Biochemist: This site on a bacterial TPR repeat protein mixes charged, polar and greasy side chains, many in loops. How does a 64-residue minibinder repay the cost of stripping away their water?

The target is: MSMLRIPAGLLAVALLAGTPAFADMNDSTEAAPSAPDLSRELKTARGQIEQQRYAEAITTLKAAEQKDPTNANVHNWLGYSYRKSGNLDAAFRSYGTALKLDPKHKGAHEYIGEAYLMARQPDKAREHLVALKSICGTGCEEYRDLEQAIAAYKP

The starting binder is: MSSPEYEEFLRQLREAVAGKSPEEAPEALREAYRQLQKENPGVLSEEELDGYIEAVVEVLEELQ

Here is the predicted structure of the unmutated complex.
């Protein structure tokens, strides 16, 4: 989702939409949840990414992956953190997993497209631009950002 | 387009596999899909479900 794109200037504002305290609400019953709640881990990782602390974000997201390996957002942010750390092979594996778990994940399509540009594969990046057009049209932020990155690509 | 119905469908599938082994996940997902499809036909095809099942099994196997 476009609101999950950390490098954009919306990051701090989105996090200010604050609930009182994530993991410490203590207003829930102790009944077992039907699926793991990863909101605290994802928020922590987002903050680490915003501070460019990518190794810490990877550690946080790996712990989240152990709790729920089927959460596509976890794999998307792992891919983002690996790419920003310069580990492009791990980035592609992580984005690939995110897209297998959610083929319509807008953020993952944009970010894997940007990773393909870093790998000097602009035709692959364009394939993901086509996917984004089908998913959300030319007006969505992920489409526009990837389109701009492709246009700026220098062979 | 990614719709709220599609996102909810995927959320429900994730809930259905919570705590399942790779061996248990396919049937749990097919059972959940049958119920979701009754209420939300056309949100996810059988082919898309098969791809999702494959992805879930692969991810669960890698963590074992």
């Amino acid at each position: 989702m476009s609101m999950l794109r950390i490098p954009a200037g919306l990051l701090a504002v989105a996090l200010l939409a604050g609930t009182p305290a994530f993991a410490d609400m203590n207003d829930s019953t102790e009944a077992a949840p039907s699926a793991p709640d990863l909101s605290r881990e994802l928020k922590t990782a987002r903050g680490q990414i915003e501070q460019q602390r990518y190794a810490e974000a990877i550690t946080t997201l790996k712990a989240a992956e152990q709790k729920d390996p089927t959460n596509a957002n976890v794999h998307n942010w792992l891919g983002y953190s690996y790419r920003k750390s310069g580990n492009l092979d791990a980035a592609f594996r992580s984005y690939g997993t995110a897209l297998k778990l959610d083929p319509k994940h807008k953020g993952a399509h944009e970010y894997i497209g940007e990773a393909y540009l870093m790998a000097r594969q602009p035709d692959k990046a364009r394939e993901h631009l086509v996917a984004l057009k089908s998913i959300c049209g030319t007006g969505c932020e992920e489409y526009r950002d990837l389109e701009q990155a492709i246009a700026a690509y220098k062979p | 387009m990614s719709s709220p119905e599609y996102e909810e469908f995927l959320r429900q599938l994730r809930e259905a596999v919570a705590g399942k082994s790779p061996e248990e996940a396919p049937e749990a997902l097919r059972e959940a899909y049958r119920q979701l499809q009754k209420e939300n036909p056309g949100v996810l095809s059988e082919e898309e479900l098969d791809g999702y099942i494959e992805a879930v099994v692969e991810v669960l196997e890698e963590l074992q």

Structural biologist: We have only predictions to go on: every structure and binding outcome here is computed, and none is measured. Each mutant is compared with the reference, the best design so far. Swapped residues are the binder's; the partners they touch are the target's.

Biochemist: What about p.Tyr6Asn with p.Ala55Pro?

Structural biologist: Tyr6, in helix 1, hydrogen-bonds to target Asp102 and lies against Lys104; Ala55, in helix 3, meets Lys100 and Leu101. Predicted affinity falls sharply. No reliable complex emerges, perhaps because asparagine is too short and proline disrupts the helix.

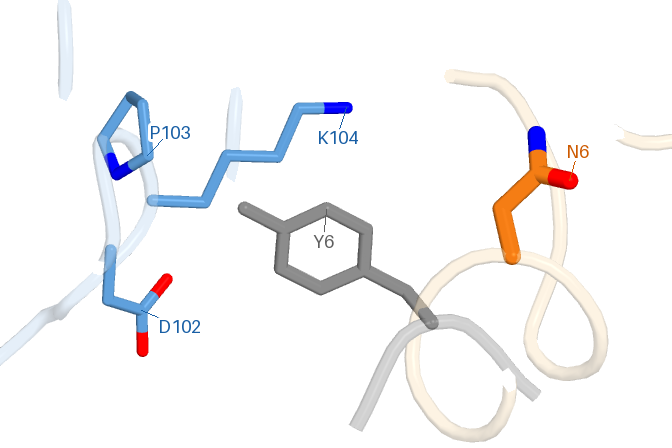
p.Tyr6Asn near target Asp102 and Lys104, with the old side chain gray, the new one orange and target residues blue. Dashes in these pictures mark polar contacts in a single prediction; the description keeps to bonds found in a majority of the models.

Biochemist: And p.Leu10Glu with p.Tyr52Phe?

Structural biologist: Leu10 rests on target Asp102, Tyr52 on Leu101. The calculation strongly disfavors this mutant. Its placement is uncertain, but a glutamate beside Asp102 plausibly brings repulsion.

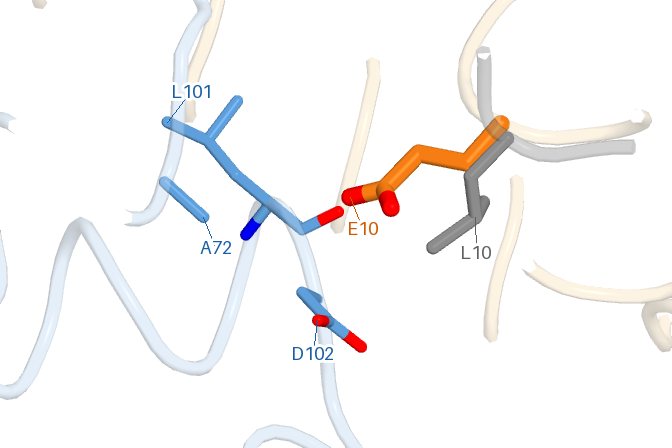
p.Leu10Glu beside target Leu101 and Asp102.

Biochemist: What do p.Tyr6His, p.Glu15Ala and p.Ala18Glu do?

Structural biologist: Besides Tyr6's contacts, Glu15 touches target Ser34 and Ala35, and Ala18 touches Ser34. The mutant scores below the reference. In a shifted pose, His6 only grazes Asp102 and Lys104, Ala15 keeps Ser34, and Glu18 reaches Pro36. New contacts with target Ser2 and Leu4 apparently cannot offset losses such as the Asp102 hydrogen bond.

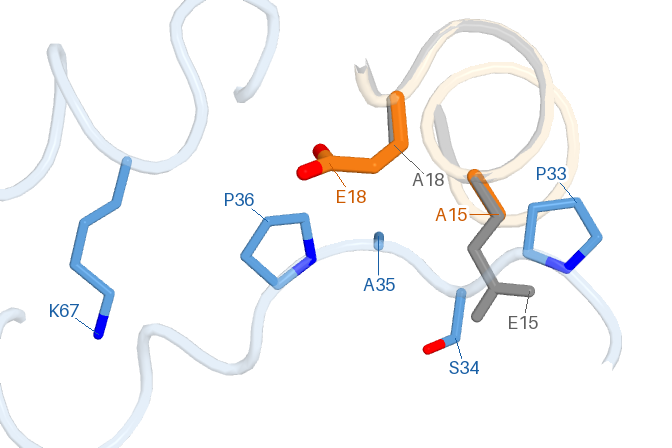
p.Glu15Ala and p.Ala18Glu near target Ser34, Ala35 and Pro36, with the old binder laid onto the new pose.

Biochemist: How about p.Tyr6Trp with p.Glu15Asp?

Structural biologist: These again replace the partners of target Asp102 and Lys104, and of Ser34 and Ala35. Predicted affinity rises, making this the reference. As the pose adjusts, Trp6 preserves the hydrogen bond and adds Pro103 to its packing, while Asp15 hydrogen-bonds to Ala35's backbone. Either the broader ring or the shorter acid could be responsible.

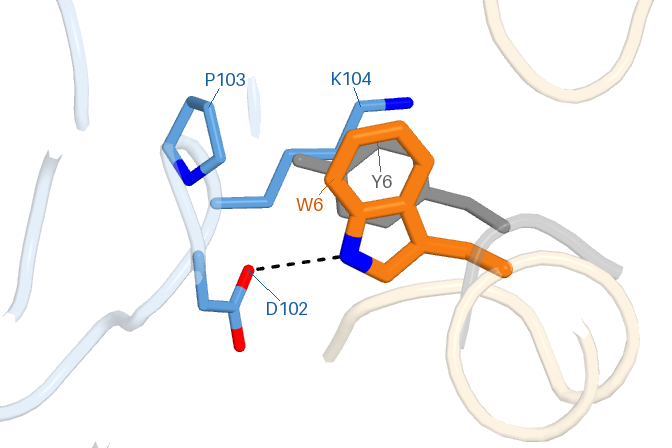
p.Tyr6Trp against target Asp102, Pro103 and Lys104.

Biochemist: Take p.Asp15Glu, p.Val17Phe and p.Val59Pro.

Structural biologist: Asp15 holds that backbone bond, Val17 brushes target Thr70, and Val59 sits on Pro69. The predicted effect is strongly negative. The complex is unresolved; proline, lacking an amide hydrogen, may destabilize helix 3.

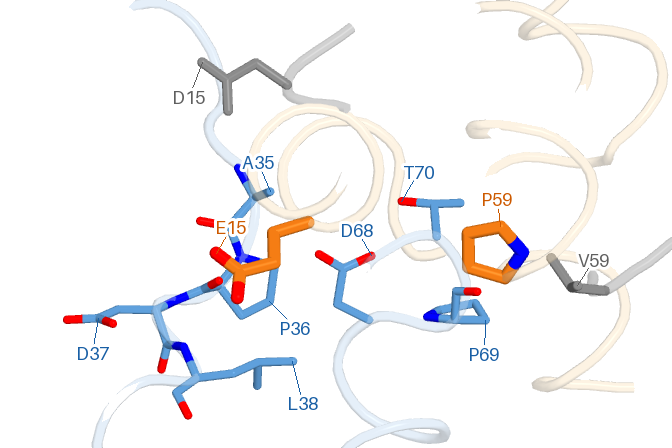
p.Asp15Glu and p.Val59Pro near target Ala35 and Pro69, with the mutant laid onto the earlier pose.

Biochemist: What of p.Tyr52Trp with p.Val56Leu?

Structural biologist: Tyr52 contacts target Leu101, and Val56 contacts Thr70. This pair underperforms badly in silico. Without a trustworthy pose, I can only suspect that larger side chains crowd this face of helix 3.

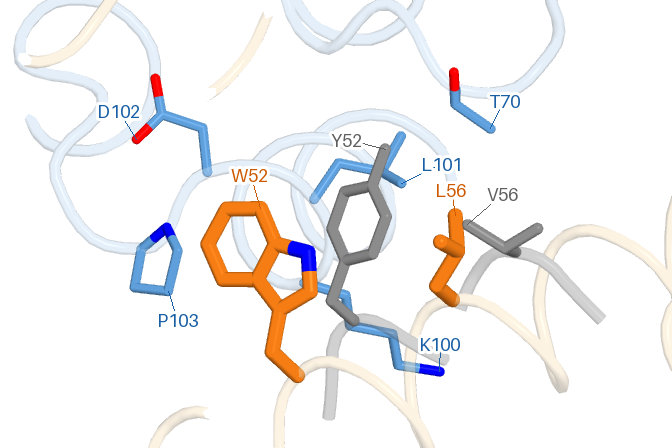
p.Tyr52Trp and p.Val56Leu near target Thr70 and Leu101.

Biochemist: And p.Val56Ile with p.Val59Asn?

Structural biologist: The two valines cover target Thr70 and Pro69, respectively. Predicted affinity falls steeply. No dependable arrangement appears; asparagine may suit the nonpolar proline ring poorly, or isoleucine may be too bulky.

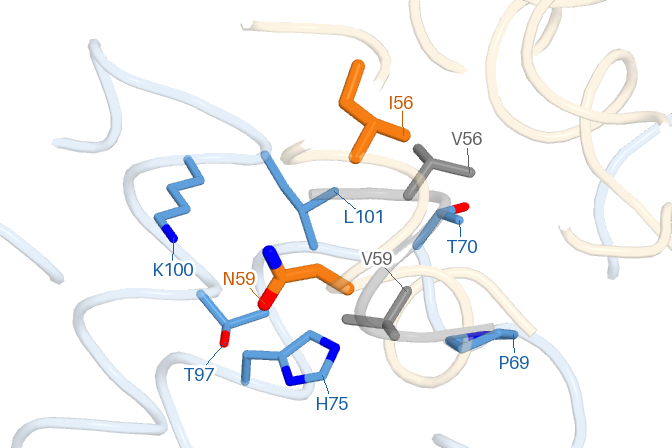
p.Val56Ile and p.Val59Asn near target Pro69 and Thr70, with the mutant laid onto the earlier pose.

Biochemist: What happens with p.Lys38Arg and p.Leu63Ser?

Structural biologist: Lys38, in helix 2, has no stable partner; Leu63 touches target Glu65, Gln66 and Pro69. The calculation favors this mutant, which becomes the reference. Arg38 also lacks a partner and Ser63 retains only Pro69, but binder Ala18 gains Pro33 and Val59 gains Thr70. A smaller residue at 63 may let the binder reseat, though neither swap is isolated.

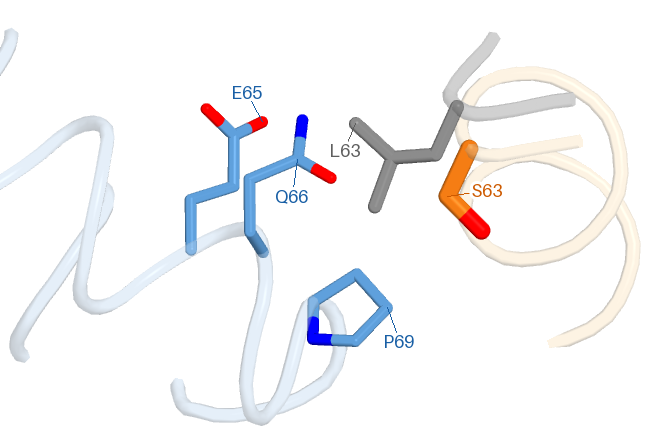
p.Leu63Ser beside target Glu65, Gln66 and Pro69.

Biochemist: Consider p.Trp6Phe with p.Glu58Leu.

Structural biologist: Trp6 hydrogen-bonds to target Asp102 and covers Pro103 and Lys104; Glu58 forms a salt bridge with Lys100. The mutant scores far below the reference. The pose moves, Phe6 keeps only Lys104, and Leu58 disengages. Phenylalanine's ring has no hydrogen-bond donor, a likely contributor.

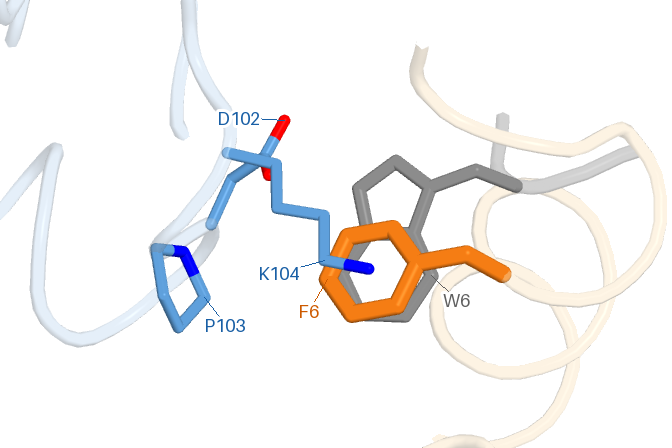
p.Trp6Phe near target Asp102, Pro103 and Lys104.

Biochemist: How do p.Ala18Gly and p.Val43Tyr fare?

Structural biologist: Both lie in loops, Ala18 against target Pro33 and Ser34, Val43 just skimming Lys104. There is a large fall in predicted affinity. The binder shifts and neither replacement holds a contact. Glycine may cost both methyl packing and loop rigidity.

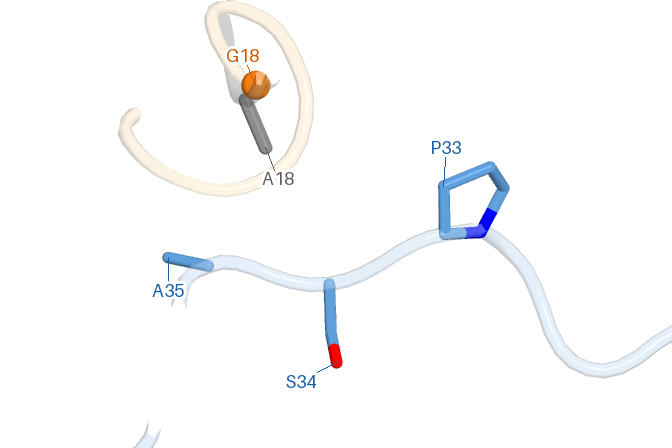
p.Ala18Gly near target Pro33 and Ser34.

Biochemist: What about p.Val17Leu, p.Leu49Glu and p.Glu58Gln?

Structural biologist: Val17 grazes target Thr70, Leu49 has no steady partner, and Glu58 pairs with Lys100. The trio is heavily disfavored by the calculation. Gln58 hydrogen-bonds to Lys100, while Leu17 and Glu49 make no lasting contact. Helix 3 moves: Tyr52 trades Leu101 packing for a bond to its backbone, Val56 loses Thr70, and Val59 leaves Pro69 for Thr97 and Lys100. Altered packing inside the binder might explain this.

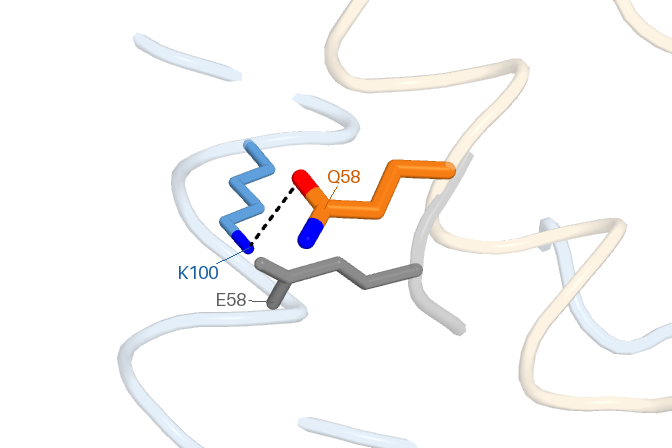
p.Glu58Gln beside target Lys100.

Biochemist: And p.Arg14Asp with p.Asp15Pro?

Structural biologist: Arg14 forms a salt bridge with target Asp68 and leans on Thr70; Asp15 binds Ala35's backbone. Predicted affinity falls a long way. No convincing complex forms, perhaps because acid would face acid and proline would strain helix 1.

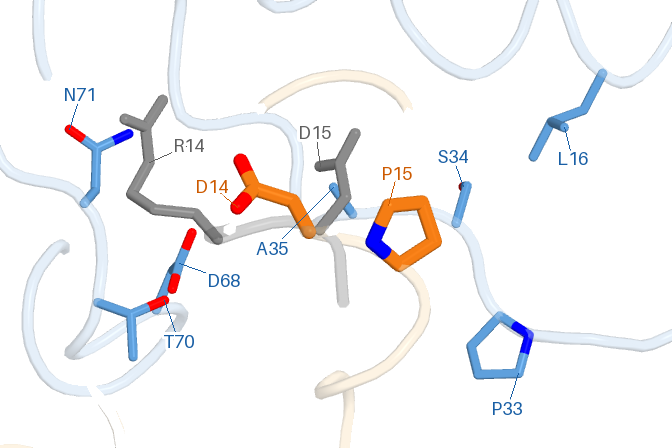
p.Arg14Asp and p.Asp15Pro near target Ala35, Asp68 and Thr70.

Biochemist: What do you see for p.Met1Leu with p.Ala18Gln?

Structural biologist: Met1 makes a backbone hydrogen bond with target Lys106, and Ala18 meets Pro33 and Ser34. Predicted affinity is essentially unchanged, so the reference stays. In an altered pose, Leu1 lightly touches Lys106, Ile135 and Cys136, while Gln18 lies on Ser34 and Ala35. These positions seem to allow some substitution.

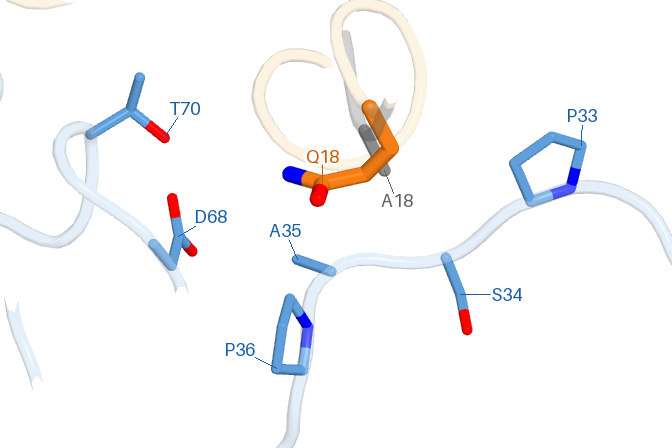
p.Ala18Gln near target Pro33, Ser34 and Ala35.

Biochemist: Take p.Ser2Leu with p.Trp6Glu.

Structural biologist: Ser2 hydrogen-bonds to target Lys104's backbone, and Trp6 spans Asp102 to Lys104. The predicted effect is large and negative. Leu2 packs against Lys104 and Glu6 forms a salt bridge with it, which apparently cannot replace the lost ring and hydrogen bonds.

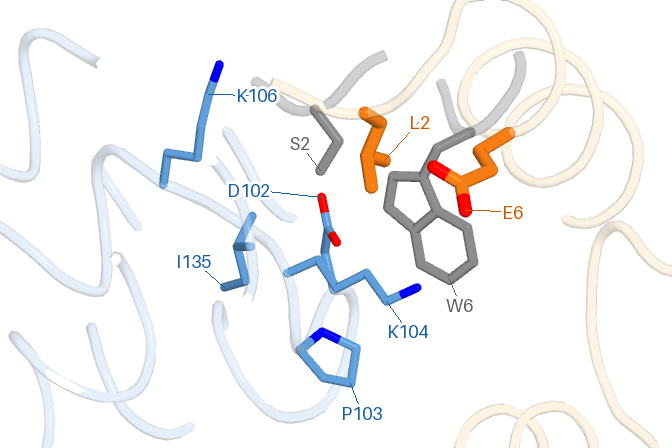
p.Ser2Leu and p.Trp6Glu near target Asp102 and Lys104.

Biochemist: How about p.Trp6Met with p.Ala55Leu?

Structural biologist: Trp6 covers that same loop, and Ala55 sits against target Lys100 and Leu101. In silico, the mutant greatly underperforms. Its pose is unreliable; methionine offers Asp102 no side-chain donor, and leucine may overfill alanine's space.

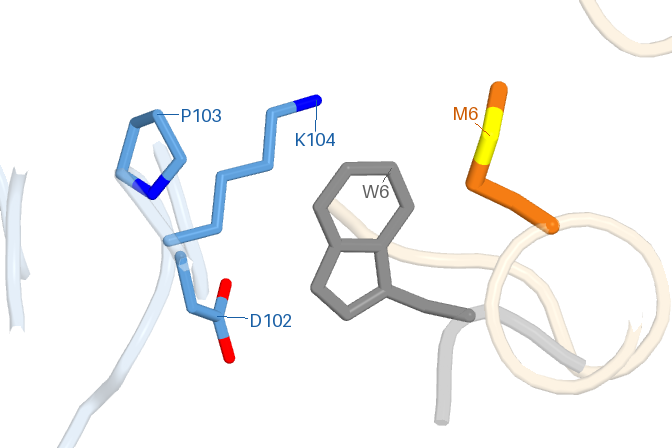
p.Trp6Met near target Asp102, Pro103 and Lys104.

Biochemist: What of p.Glu7Gln, p.Val43Pro and p.Glu58Gln?

Structural biologist: Glu7 has no stable partner, Val43 skims target Lys104, and Glu58 pairs with Lys100. This mutant outperforms the reference in silico and replaces it. Gln7 hydrogen-bonds to Asp102, Pro43 has no steady contact, and Gln58 only brushes Lys100. Turning an acid into a donor near Asp102 plausibly helps, though the credit cannot be divided. The Lys100 salt bridge looks dispensable here.

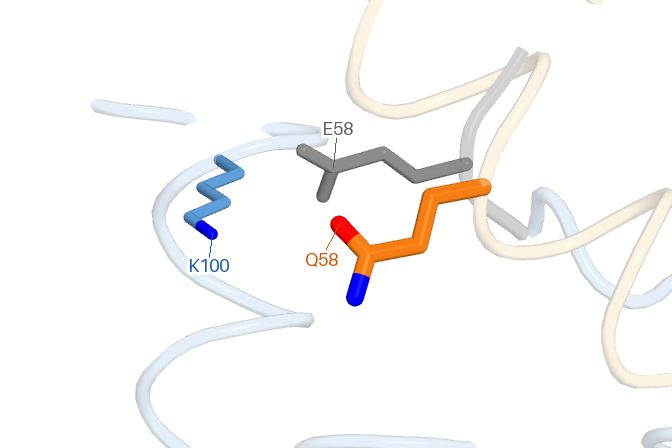
p.Glu58Gln next to target Lys100.

Biochemist: And p.Ser2Leu with p.Trp6Ala?

Structural biologist: Ser2 now lacks a steady partner, while Trp6 engages target Asp102 and Lys104. The calculation disfavors the pair by a wide margin. No credible complex appears, probably because a methyl group replaces neither tryptophan's surface nor its donor.

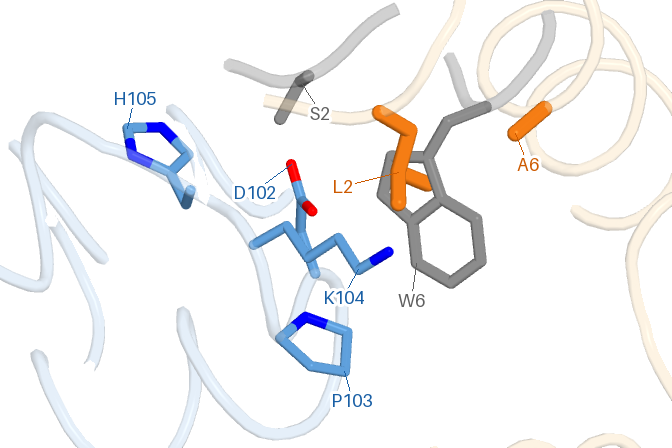
p.Ser2Leu and p.Trp6Ala near target Asp102 and Lys104.

Biochemist: What about p.Asp15Glu with p.Tyr52Phe?

Structural biologist: Asp15 touches target Ser34 and bonds to Ala35's backbone; Tyr52 rests on Leu101. The pair scores far below the reference. Glu15 loses the bond and merely grazes Ser34, while Phe52 keeps Leu101. In the shifted pose, binder Ala55 gains Leu101, but Ala18, Val59 and Ser63 lose contacts, and binder Glu62 approaches target Glu65. The longer acid may fit poorly, or the missing hydroxyl may matter.

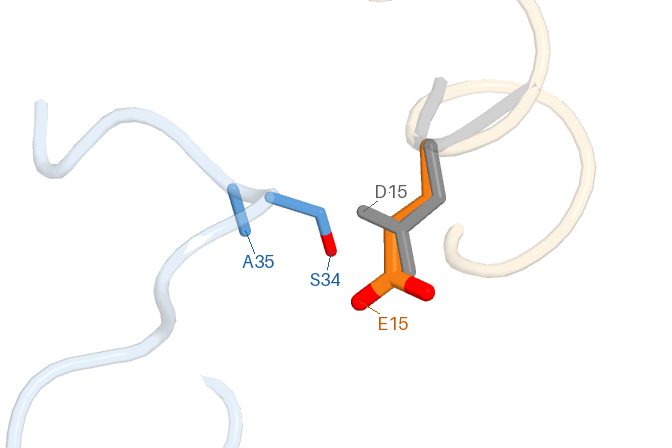
p.Asp15Glu near target Ser34 and Ala35, with the old binder laid onto the new pose.

Biochemist: Which design comes out best overall?

Structural biologist: The one carrying p.Tyr6Trp, p.Glu7Gln, p.Glu15Asp, p.Lys38Arg, p.Val43Pro, p.Glu58Gln and p.Leu63Ser. Its predicted affinity is far above the starting binder's, with a confidently modelled interface.

Its sequence is: MSSPEWQEFLRQLRDAVAGKSPEEAPEALREAYRQLQRENPGPLSEEELDGYIEAVVQVLEESQ

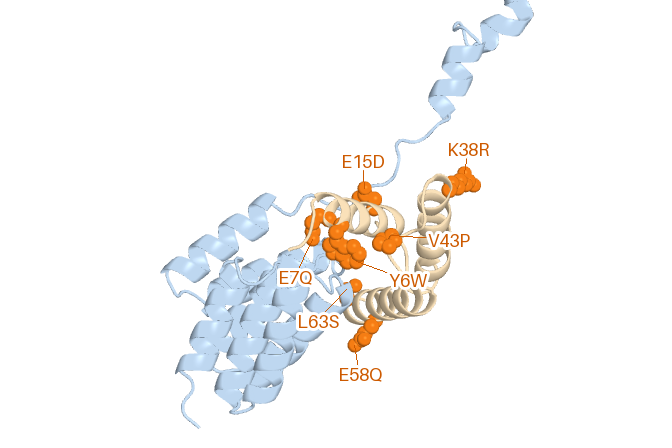
The final complex, with the target pale blue, the binder pale orange and side chains that differ from the start as orange spheres.

Biochemist: So what does this target want?

Structural biologist: Around target Asp102 and Lys104, the predictions favor a large aromatic donor at binder position 6, tryptophan in the best design, supported by Gln7 and Leu10. Further along helix 1, they favor Arg14 opposite Asp68 and the short Asp15 at Ala35's backbone, with alanine or glutamine at 18 against Ser34. On helix 3, they favor Tyr52 on Leu101, compact Ala55, Val56 and Val59 against Lys100, Thr70 and Pro69, and a small Ser63.

They disfavor mutants that lose the ring or its donor at 6, put acids at 10 or 14, place proline within the contacting helices, or enlarge residues 52, 55 and 56. Since the swaps always come in groups, each single-position preference remains an inference.